A tryptophan on one of the target's helices is the most distinctive residue of this site, which also takes in phenylalanines, a methionine and stretches of loop with exposed backbone. The target is restriction endonuclease subunit S from Mycoplasmopsis cynos, possibly just one domain of it, and the binder is an 84-residue helical minibinder.

Target sequence: MGNLYQFGKSGGTPLSSNKEFYNGHIPFLSITDISNSDTYIYKTEKNITLKGLKNSSAWIVPKDSISLAMYASIGKVILKNNVSTSQFIFNMVFSDELNLRDFIFYALKRMELLKLWNSLSSSRHNQI

Starting binder: MLNEKNLTDEDWKELNKKQGKITDKKRKAFYSLSKEEQKKIVKEMIEAQENGEDPEPLSFEYGIDYQDIYEVGGEEALKEFLEQ

Structure prediction before any mutation:
Amino acid sequence: MGNLYQFGKSGGTPLSSNKEFYNGHIPFLSITDISNSDTYIYKTEKNITLKGLKNSSAWIVPKDSISLAMYASIGKVILKNNVSTSQFIFNMVFSDELNLRDFIFYALKRMELLKLWNSLSSSRHNQI
Amino acid sequence: MLNEKNLTDEDWKELNKKQGKITDKKRKAFYSLSKEEQKKIVKEMIEAQENGEDPEPLSFEYGIDYQDIYEVGGEEALKEFLEQ
Repeated sequence: MGNLYQFGKSGGTPLSSNKEFYNGHIPFLSITDISNSDTYIYKTEKNITLKGLKNSSAWIVPKDSISLAMYASIGKVILKNNVSTSQFIFNMVFSDELNLRDFIFYALKRMELLKLWNSLSSSRHNQI
Repeated sequence: MLNEKNLTDEDWKELNKKQGKITDKKRKAFYSLSKEEQKKIVKEMIEAQENGEDPEPLSFEYGIDYQDIYEVGGEEALKEFLEQ
């Protein structure tokens, strides 16, 4: 039996004091975007530059991934565009199993994040 | 050069591949450190969070995130980092 999703990884936040890292064309998902949404996110309030991406832990979370806020019960969303995300967001990438993604999305309320990470910690090095 | 305004699916994958090479190299070097040094770095990340400082510089320097805090320091370290 394979993994429930392809891999999971938190994002990264380019240093906010460096204005060259922001106001580019790469969407940057924040916990505020998640808290203001219901299920799907199509756009983000902020964007980062290629320079911001290259000089941080940020990476591109592909569309149709689940993004989950790490602090409190802020929420979770399904991405409808490619985005980068802040460090406070855990991202679960799915290859082609969108029915499985949907099942997991609605089941996540009942899973502790630590249990999920414990089951999936070994898959990270094989997916990037 | 990539055009940020008109990124194709392949451009997005290439961006991730380049970013992954940077962070994977750092992460590999981190795990080559002694277990005591790994734990020290994780403790530094936890202390930054507790002091209201941004842990991103340490995260990027070592190529690690919340999963590595769990791997190195276990459930207790991760809970402490998340301030549970």

All structures and outcomes here came from computation, and none was measured in an experiment. A script chose the edits, and each variant was compared with the template, the best design up to that point.

In the starting design, the binder's N-terminal loop and helix 1 lay along target His25, Leu50 and Ile60, while helix 3 met the loop around target Ser57. Helices 4 and 5 covered that tryptophan, Trp117, and nearby target Met70, Leu114 and Arg124.

Q19T+R27F+E56A+E75I sharply decreased predicted affinity and left no reliable pose. In the template, Gln19 in helix 1 hydrogen-bonded to the backbone of target Leu53, Ser56 and Ala58, and Glu56 in helix 3 to that of target Thr13 and Ser57. Threonine may be too short for such bonds and an alanine side chain cannot make them, though the edits at 27 and 75 could also have contributed.

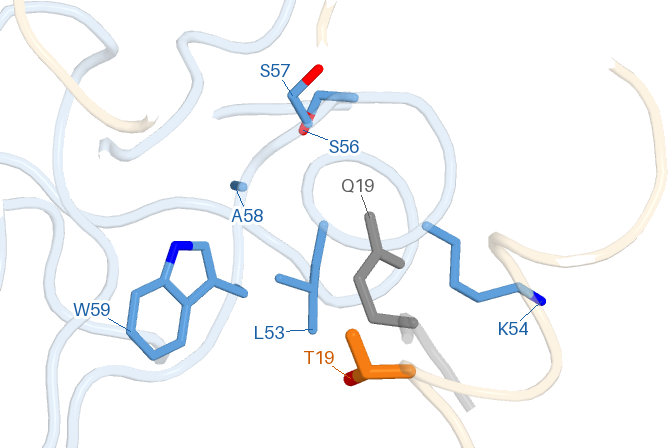
Q19T laid onto the template's pose near target Leu53, Ser56 and Ala58, with the old side chain gray, the new one orange and target residues blue. Dashes in these pictures mark polar contacts in a single prediction; the description keeps to bonds found in a majority of the models.

E44K+F60Y left predicted affinity about the same, and neither edit was kept. Binder position 44 in helix 2 had no stable target contact with either charge. Tyr60 in helix 3 rested on target Asn55 and Ser56 as phenylalanine had, with the same backbone hydrogen bond to Ser57.

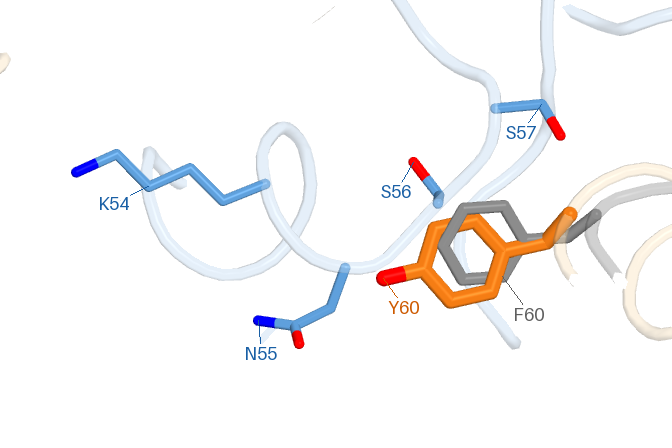
F60Y beside target Lys54, Asn55, Ser56 and Ser57.

With N16G+Y66F, predicted affinity was again essentially unchanged. Glycine in helix 1 gave up the hydrogen bond from binder Asn16 to the backbone of target Ile60. In helix 4, Phe66 lost the tyrosine's bond to the backbone of target Gln87, but stayed against Met70 and Trp117 and reached Phe90 and Leu113. Either those bonds mattered little or the new packing offset them.

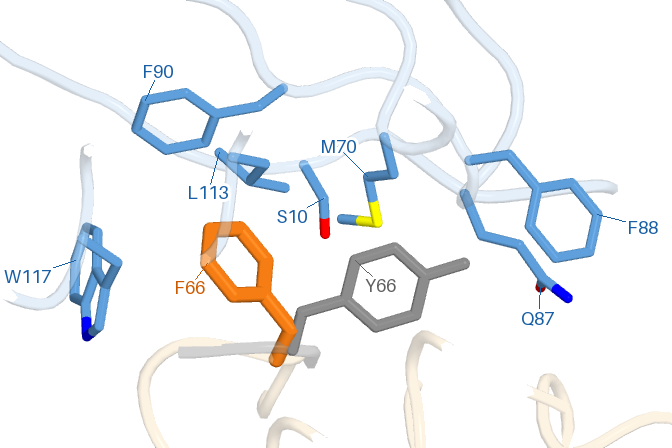
Y66F among target Met70, Gln87, Phe90, Leu113 and Trp117.

A large decrease in predicted affinity followed L2F+N16D+R27L+E71Q, for which no pose could be trusted. Aspartate at binder position 16 cannot donate a hydrogen bond as asparagine can, and may have put a charge unfavorably close to the backbone of target Ile60. Binder Arg27 had lain against target Arg124, while Leu2 and Glu71 had little or no contact. The cause remained uncertain.

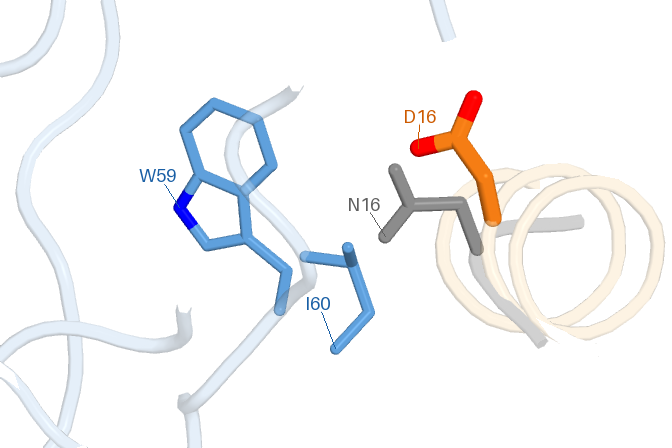
N16D laid onto the template's pose beside target Trp59 and Ile60.

Q19N+E56N+P57W+G63Q decreased predicted affinity and also gave no dependable pose. Binder positions 19 and 56 stayed polar but became shorter, perhaps too short to reach the target backbone. The variant also put a bulky ring where binder Pro57 had touched target Leu15 and replaced a loop glycine, either of which could have disturbed the binder's shape.

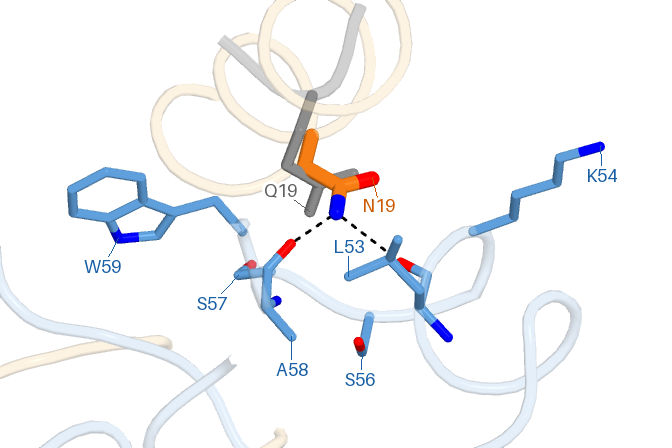
Q19N near target Leu53, Ser56, Ala58 and Trp59.

F60Y+Y66M increased predicted affinity and became the template. Binder Met66 stayed against target Met70 and Trp117 and reached Phe88, which binder Gln49 and Phe81 now touched too. Tyr60 this time hydrogen-bonded to the backbone of target Lys54, although binder Gln19 lost its bonds to Ser56 and Ala58. Since F60Y had appeared in a neutral variant, a better fit of the flexible methionine in this hydrophobic patch is a plausible explanation, but the two edits may have worked together.

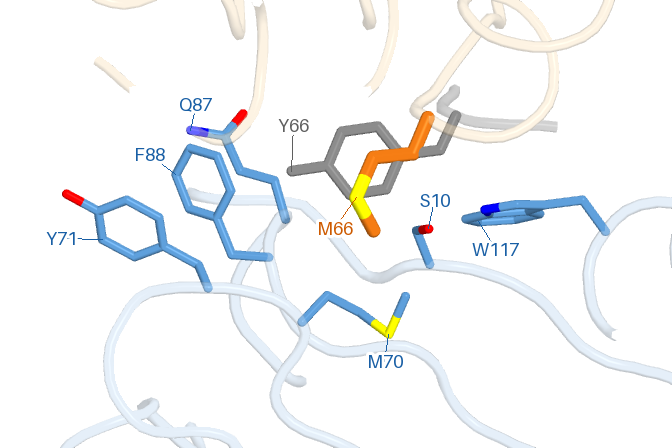
Y66M among target Met70, Phe88 and Trp117.

Predicted affinity fell steeply with E4F+K5M+R27H+E75A. Glu4 in the binder's N-terminal loop had hydrogen-bonded to target His25 and to the backbone of His25 and Leu50, whereas phenylalanine only lay against His25 and Ile26. Binder Met5 lost hold of target His25, and Ala75 scarcely reached target Leu114. A new hydrogen bond from binder His27 to target Arg124 apparently could not make up for these losses.

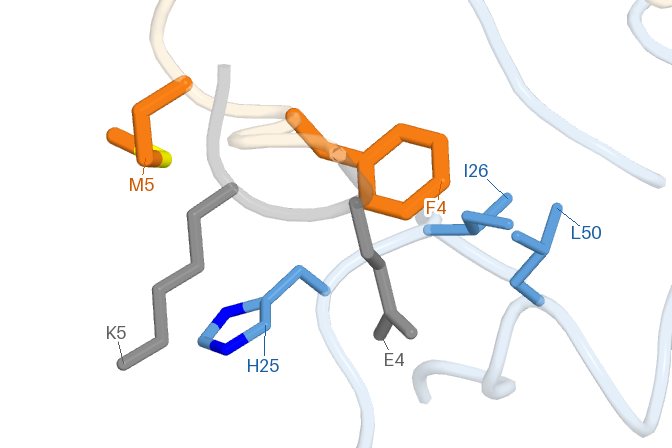
E4F and K5M near target His25, Ile26 and Leu50, with the old binder laid onto the new pose.

E4L+E75Y also decreased predicted affinity. Binder Leu4 touched only target His25 and made none of the glutamate's hydrogen bonds. Tyr75 in helix 5 extended its packing from target Leu114 to Leu113, so the lost polar contacts at position 4 seemed the likelier cause.

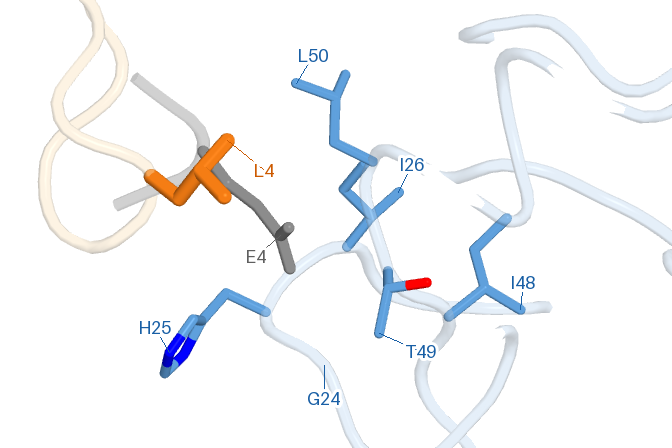
E4L beside target His25, Thr49 and Leu50.

For E4P+W12M+Q67V+Y70I, the decrease in predicted affinity was large. Binder Pro4 only grazed target His25, and Met12 in helix 1 exchanged target Ile26 for Pro62 and Asn82 while staying on Ile60. In helix 4, the short, branched Val67 lost target Phe90, Trp117 and a hydrogen bond to the Gly8 backbone, while Ile70 stayed on Trp117. Both ends of the interface lost contacts, so no single edit could be blamed.

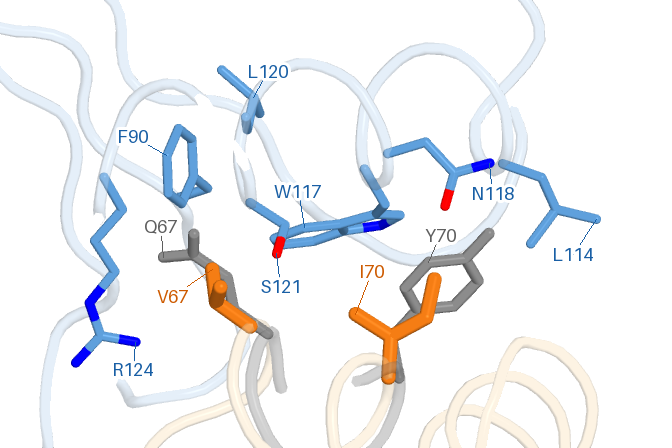
Q67V and Y70I near target Phe90, Trp117, Ser121 and Arg124.

D68G+E75F greatly decreased predicted affinity, and the variant could not be placed with confidence. Binder Asp68 had formed a salt bridge with target Arg124. Glycine removed that charge and may have loosened helix 4, while the ring at binder position 75 may have fitted poorly against target Leu114.

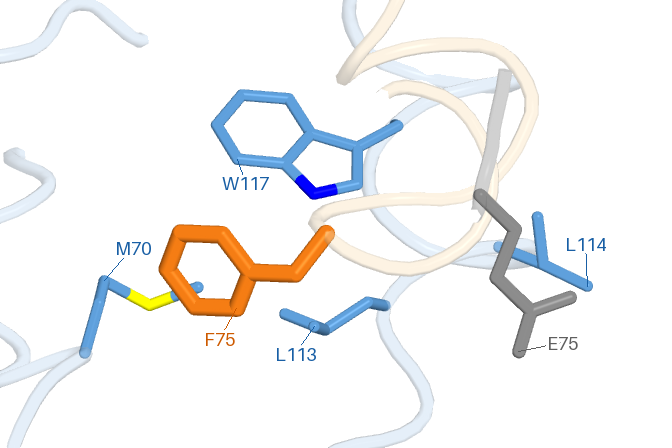
E75F laid onto the template's pose near target Met70, Leu113, Leu114 and Trp117.

D54T+Y60K brought a decrease in predicted affinity. Binder Lys60 still lay on target Asn55 and Ser56, but the hydrogen bonds to Lys54 and Ser57 were gone. Position 54, in a binder loop, had only marginal contacts before and after. This suggested that a ring at 60 seated helix 3 better than a flexible, charged chain.

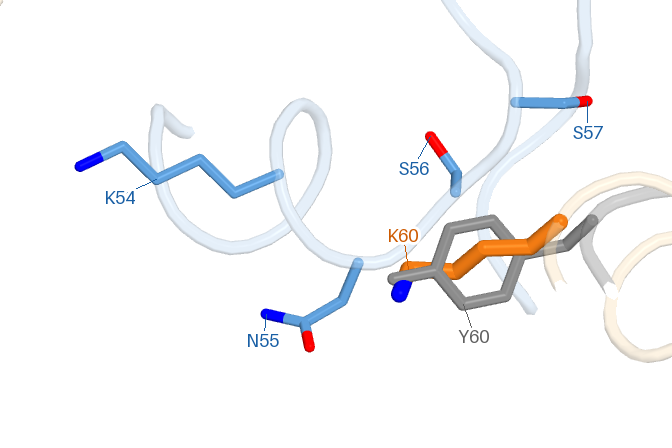
Y60K beside target Lys54, Asn55, Ser56 and Ser57.

N16S+D65N made no appreciable difference to predicted affinity and was not carried forward. Binder Ser16 preserved the hydrogen bond to the backbone of target Ile60. Asn65, in the loop before helix 4, stayed on target Ser10 but lost the salt bridge to Arg124, which therefore seemed dispensable at this position.

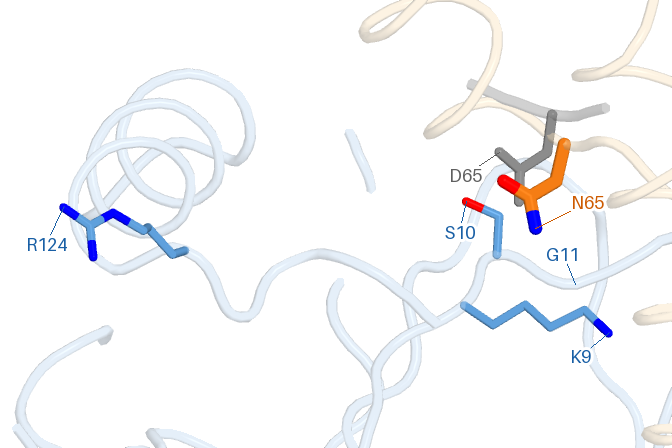
D65N near target Lys9, Ser10 and Arg124.

R27Y+Q49W decreased predicted affinity. Tyrosine at binder position 27 removed a positive charge next to target Arg124 and added packing on His125. Trp49 in helix 2 met target Phe88, as glutamine had. These contacts looked harmless or helpful and did not explain the result.

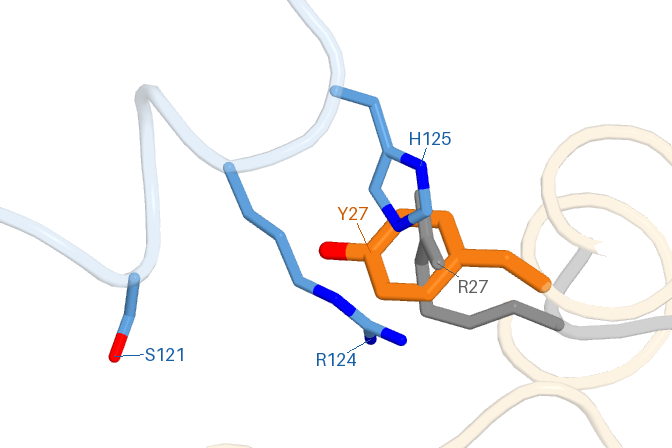
R27Y beside target Ser121, Arg124 and His125.

With I22K+Q67M, predicted affinity increased, and both edits entered the template. Binder Ile22 in helix 1 had no lasting target contact, but the longer lysine donated a hydrogen bond to the backbone of target Lys54. Nearby, binder Gln19 regained its bonds to target Ser56 and Ala58. Binder Met67 kept target Phe90, a suitable partner for a nonpolar chain, while losing the Gly8 bond and contact with Trp117 and Arg124. Neither edit was tested alone.

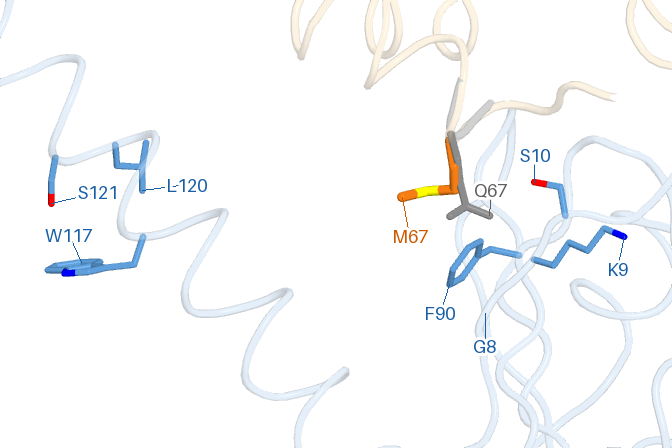
Q67M near target Gly8, Phe90 and Trp117.

L7K+P57L caused a large drop in predicted affinity. Lys7, in the binder's N-terminal loop, lay on target Leu50, whereas leucine had brushed Ile26. Binder Leu57 pressed more closely on target Leu15 than proline had. Elsewhere, the binder's own Leu15 left target Leu50 and Gln19 lost its bond to target Leu53, so helix 1 may have shifted unfavorably.

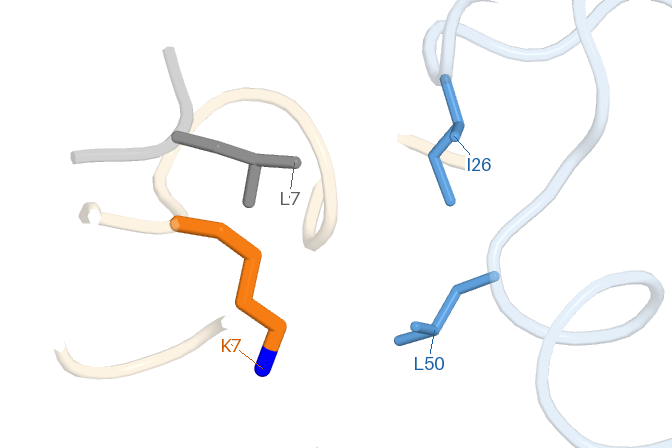
L7K near target Ile26 and Leu50.

Predicted affinity decreased with Q49N+P55L+D65H+Q84Y. The shorter binder Asn49 kept target Phe88 but lost Tyr71. Binder His65 exchanged a hydrogen bond to the backbone of target Ser10 for one to Ser57, and Glu56 lost its bond to target Thr13. New packing by binder Leu55 on target Phe88, and by Tyr84 on target Leu113 and Leu114, apparently did not compensate.

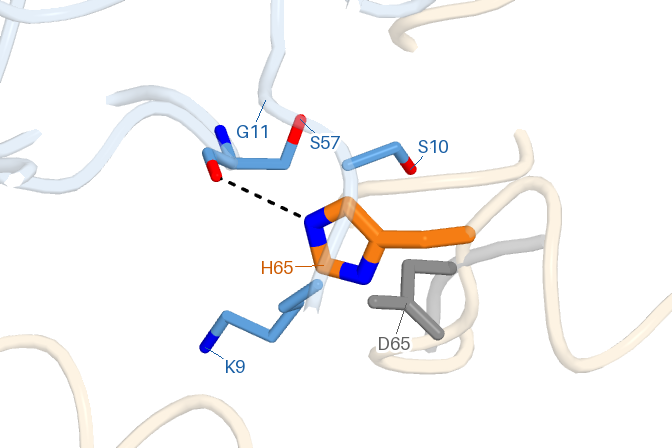
D65H among target Lys9, Ser10, Gly11 and Ser57.

S59T+L82M likewise decreased predicted affinity. Thr59 in helix 3 made only glancing contact with target Ser57, like the serine before it. Met82 in helix 5 spread from target Met70 to Tyr71 and Leu113, while binder Gln49 lost Tyr71 and Asp54 lost a hydrogen bond to target Gln87. The longer side chain may have displaced its neighbors, but the contacts gave no clear answer.

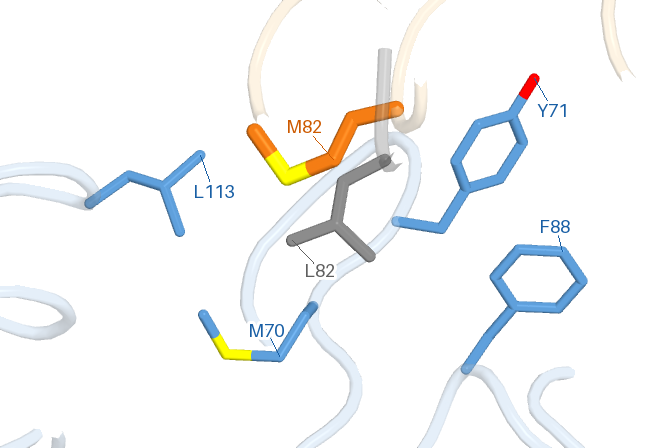
L82M near target Met70, Tyr71, Phe88 and Leu113.

E4Y+W12M+T23E+L82M decreased predicted affinity by a wide margin. Binder Tyr4 left the glutamate's site for target Pro27 and Asn82, giving up the hydrogen bonds to His25 and Leu50. Binder Met12 again exchanged target Ile26 for Pro62, and Met82 again reached target Leu113. Glu23 in helix 1 gained a salt bridge with target Lys9, but the result matched the other variants lacking Glu4.

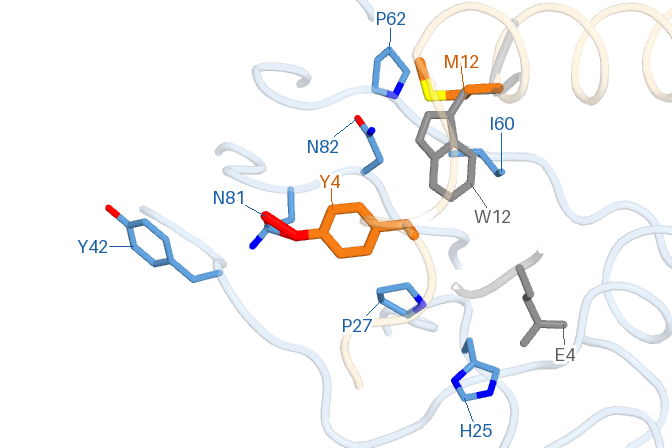
E4Y and W12M near target His25, Pro27, Ile60 and Asn82, with the old binder laid onto the new pose.

W12I+Q49H+S59Q+E83N increased predicted affinity and became the template. The smaller binder Ile12 kept target Ile60 and Asn82, while binder Leu7 took over the contact with Ile26. Binder Gln59 reached farther than serine, lying on target Ser57 and hydrogen-bonding to the Gly11 backbone. Binder His49 preserved contact with target Tyr71 and Phe88, and Asn83 remained peripheral. The new backbone bond may have helped, but the gain belonged to the edits as a group.

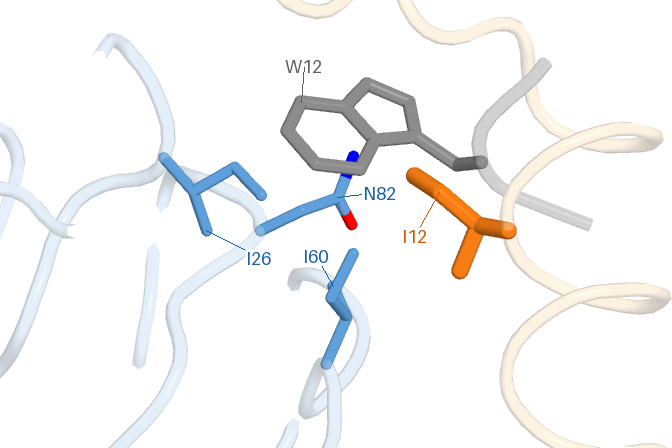
W12I beside target Ile26, Ile60 and Asn82.

That variant was the best overall. It carried W12I+I22K+Q49H+S59Q+F60Y+Y66M+Q67M+E83N, had a confidently modelled interface, and showed a large increase in predicted affinity over the starting design.

Final binder: MLNEKNLTDEDIKELNKKQGKKTDKKRKAFYSLSKEEQKKIVKEMIEAHENGEDPEPLQYEYGIDMMDIYEVGGEEALKEFLNQ

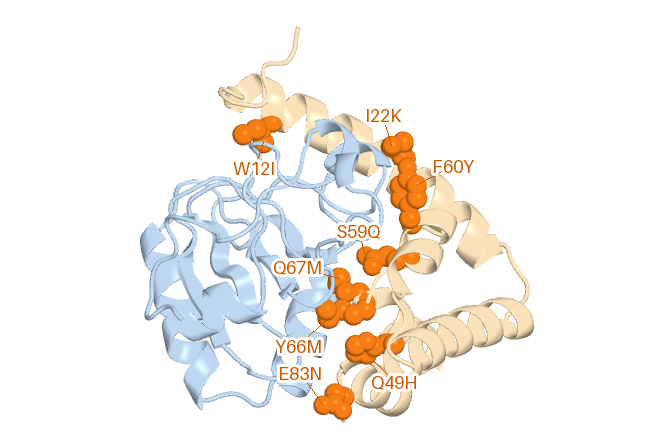
The final complex, with the target pale blue, the binder pale orange and side chains that differ from the start as orange spheres.

Against this target, the predictions favored polar side chains long enough to reach exposed loop backbone. On the binder, that meant Glu4 for target His25 and Leu50, Gln19 for Leu53, Ser56 and Ala58, and Glu56 for Thr13 and Ser57. Every variant replacing one of these had lower predicted affinity, although each carried other edits too. Binder Lys22 and Gln59 added similar bonds, and an aromatic ring suited position 60.

Around target Met70, Phe88, Phe90 and Trp117, the predictions favored flexible nonpolar chains, with methionine at binder positions 66 and 67 supported by Phe81 and Leu82. Isoleucine sufficed at binder position 12 against target Ile60, and Asp68 supplied a counter-charge for target Arg124. Binder positions 16 and 65 tolerated serine and asparagine, respectively.

The predictions argued against nonpolar or aromatic residues at binder position 4, shorter side chains at 19 and 56, and glycine at 68. Replacements of binder Arg27, Pro57, Glu75 and Leu82 appeared only in variants with lower predicted affinity, even when they added packing, so those residues were best left alone.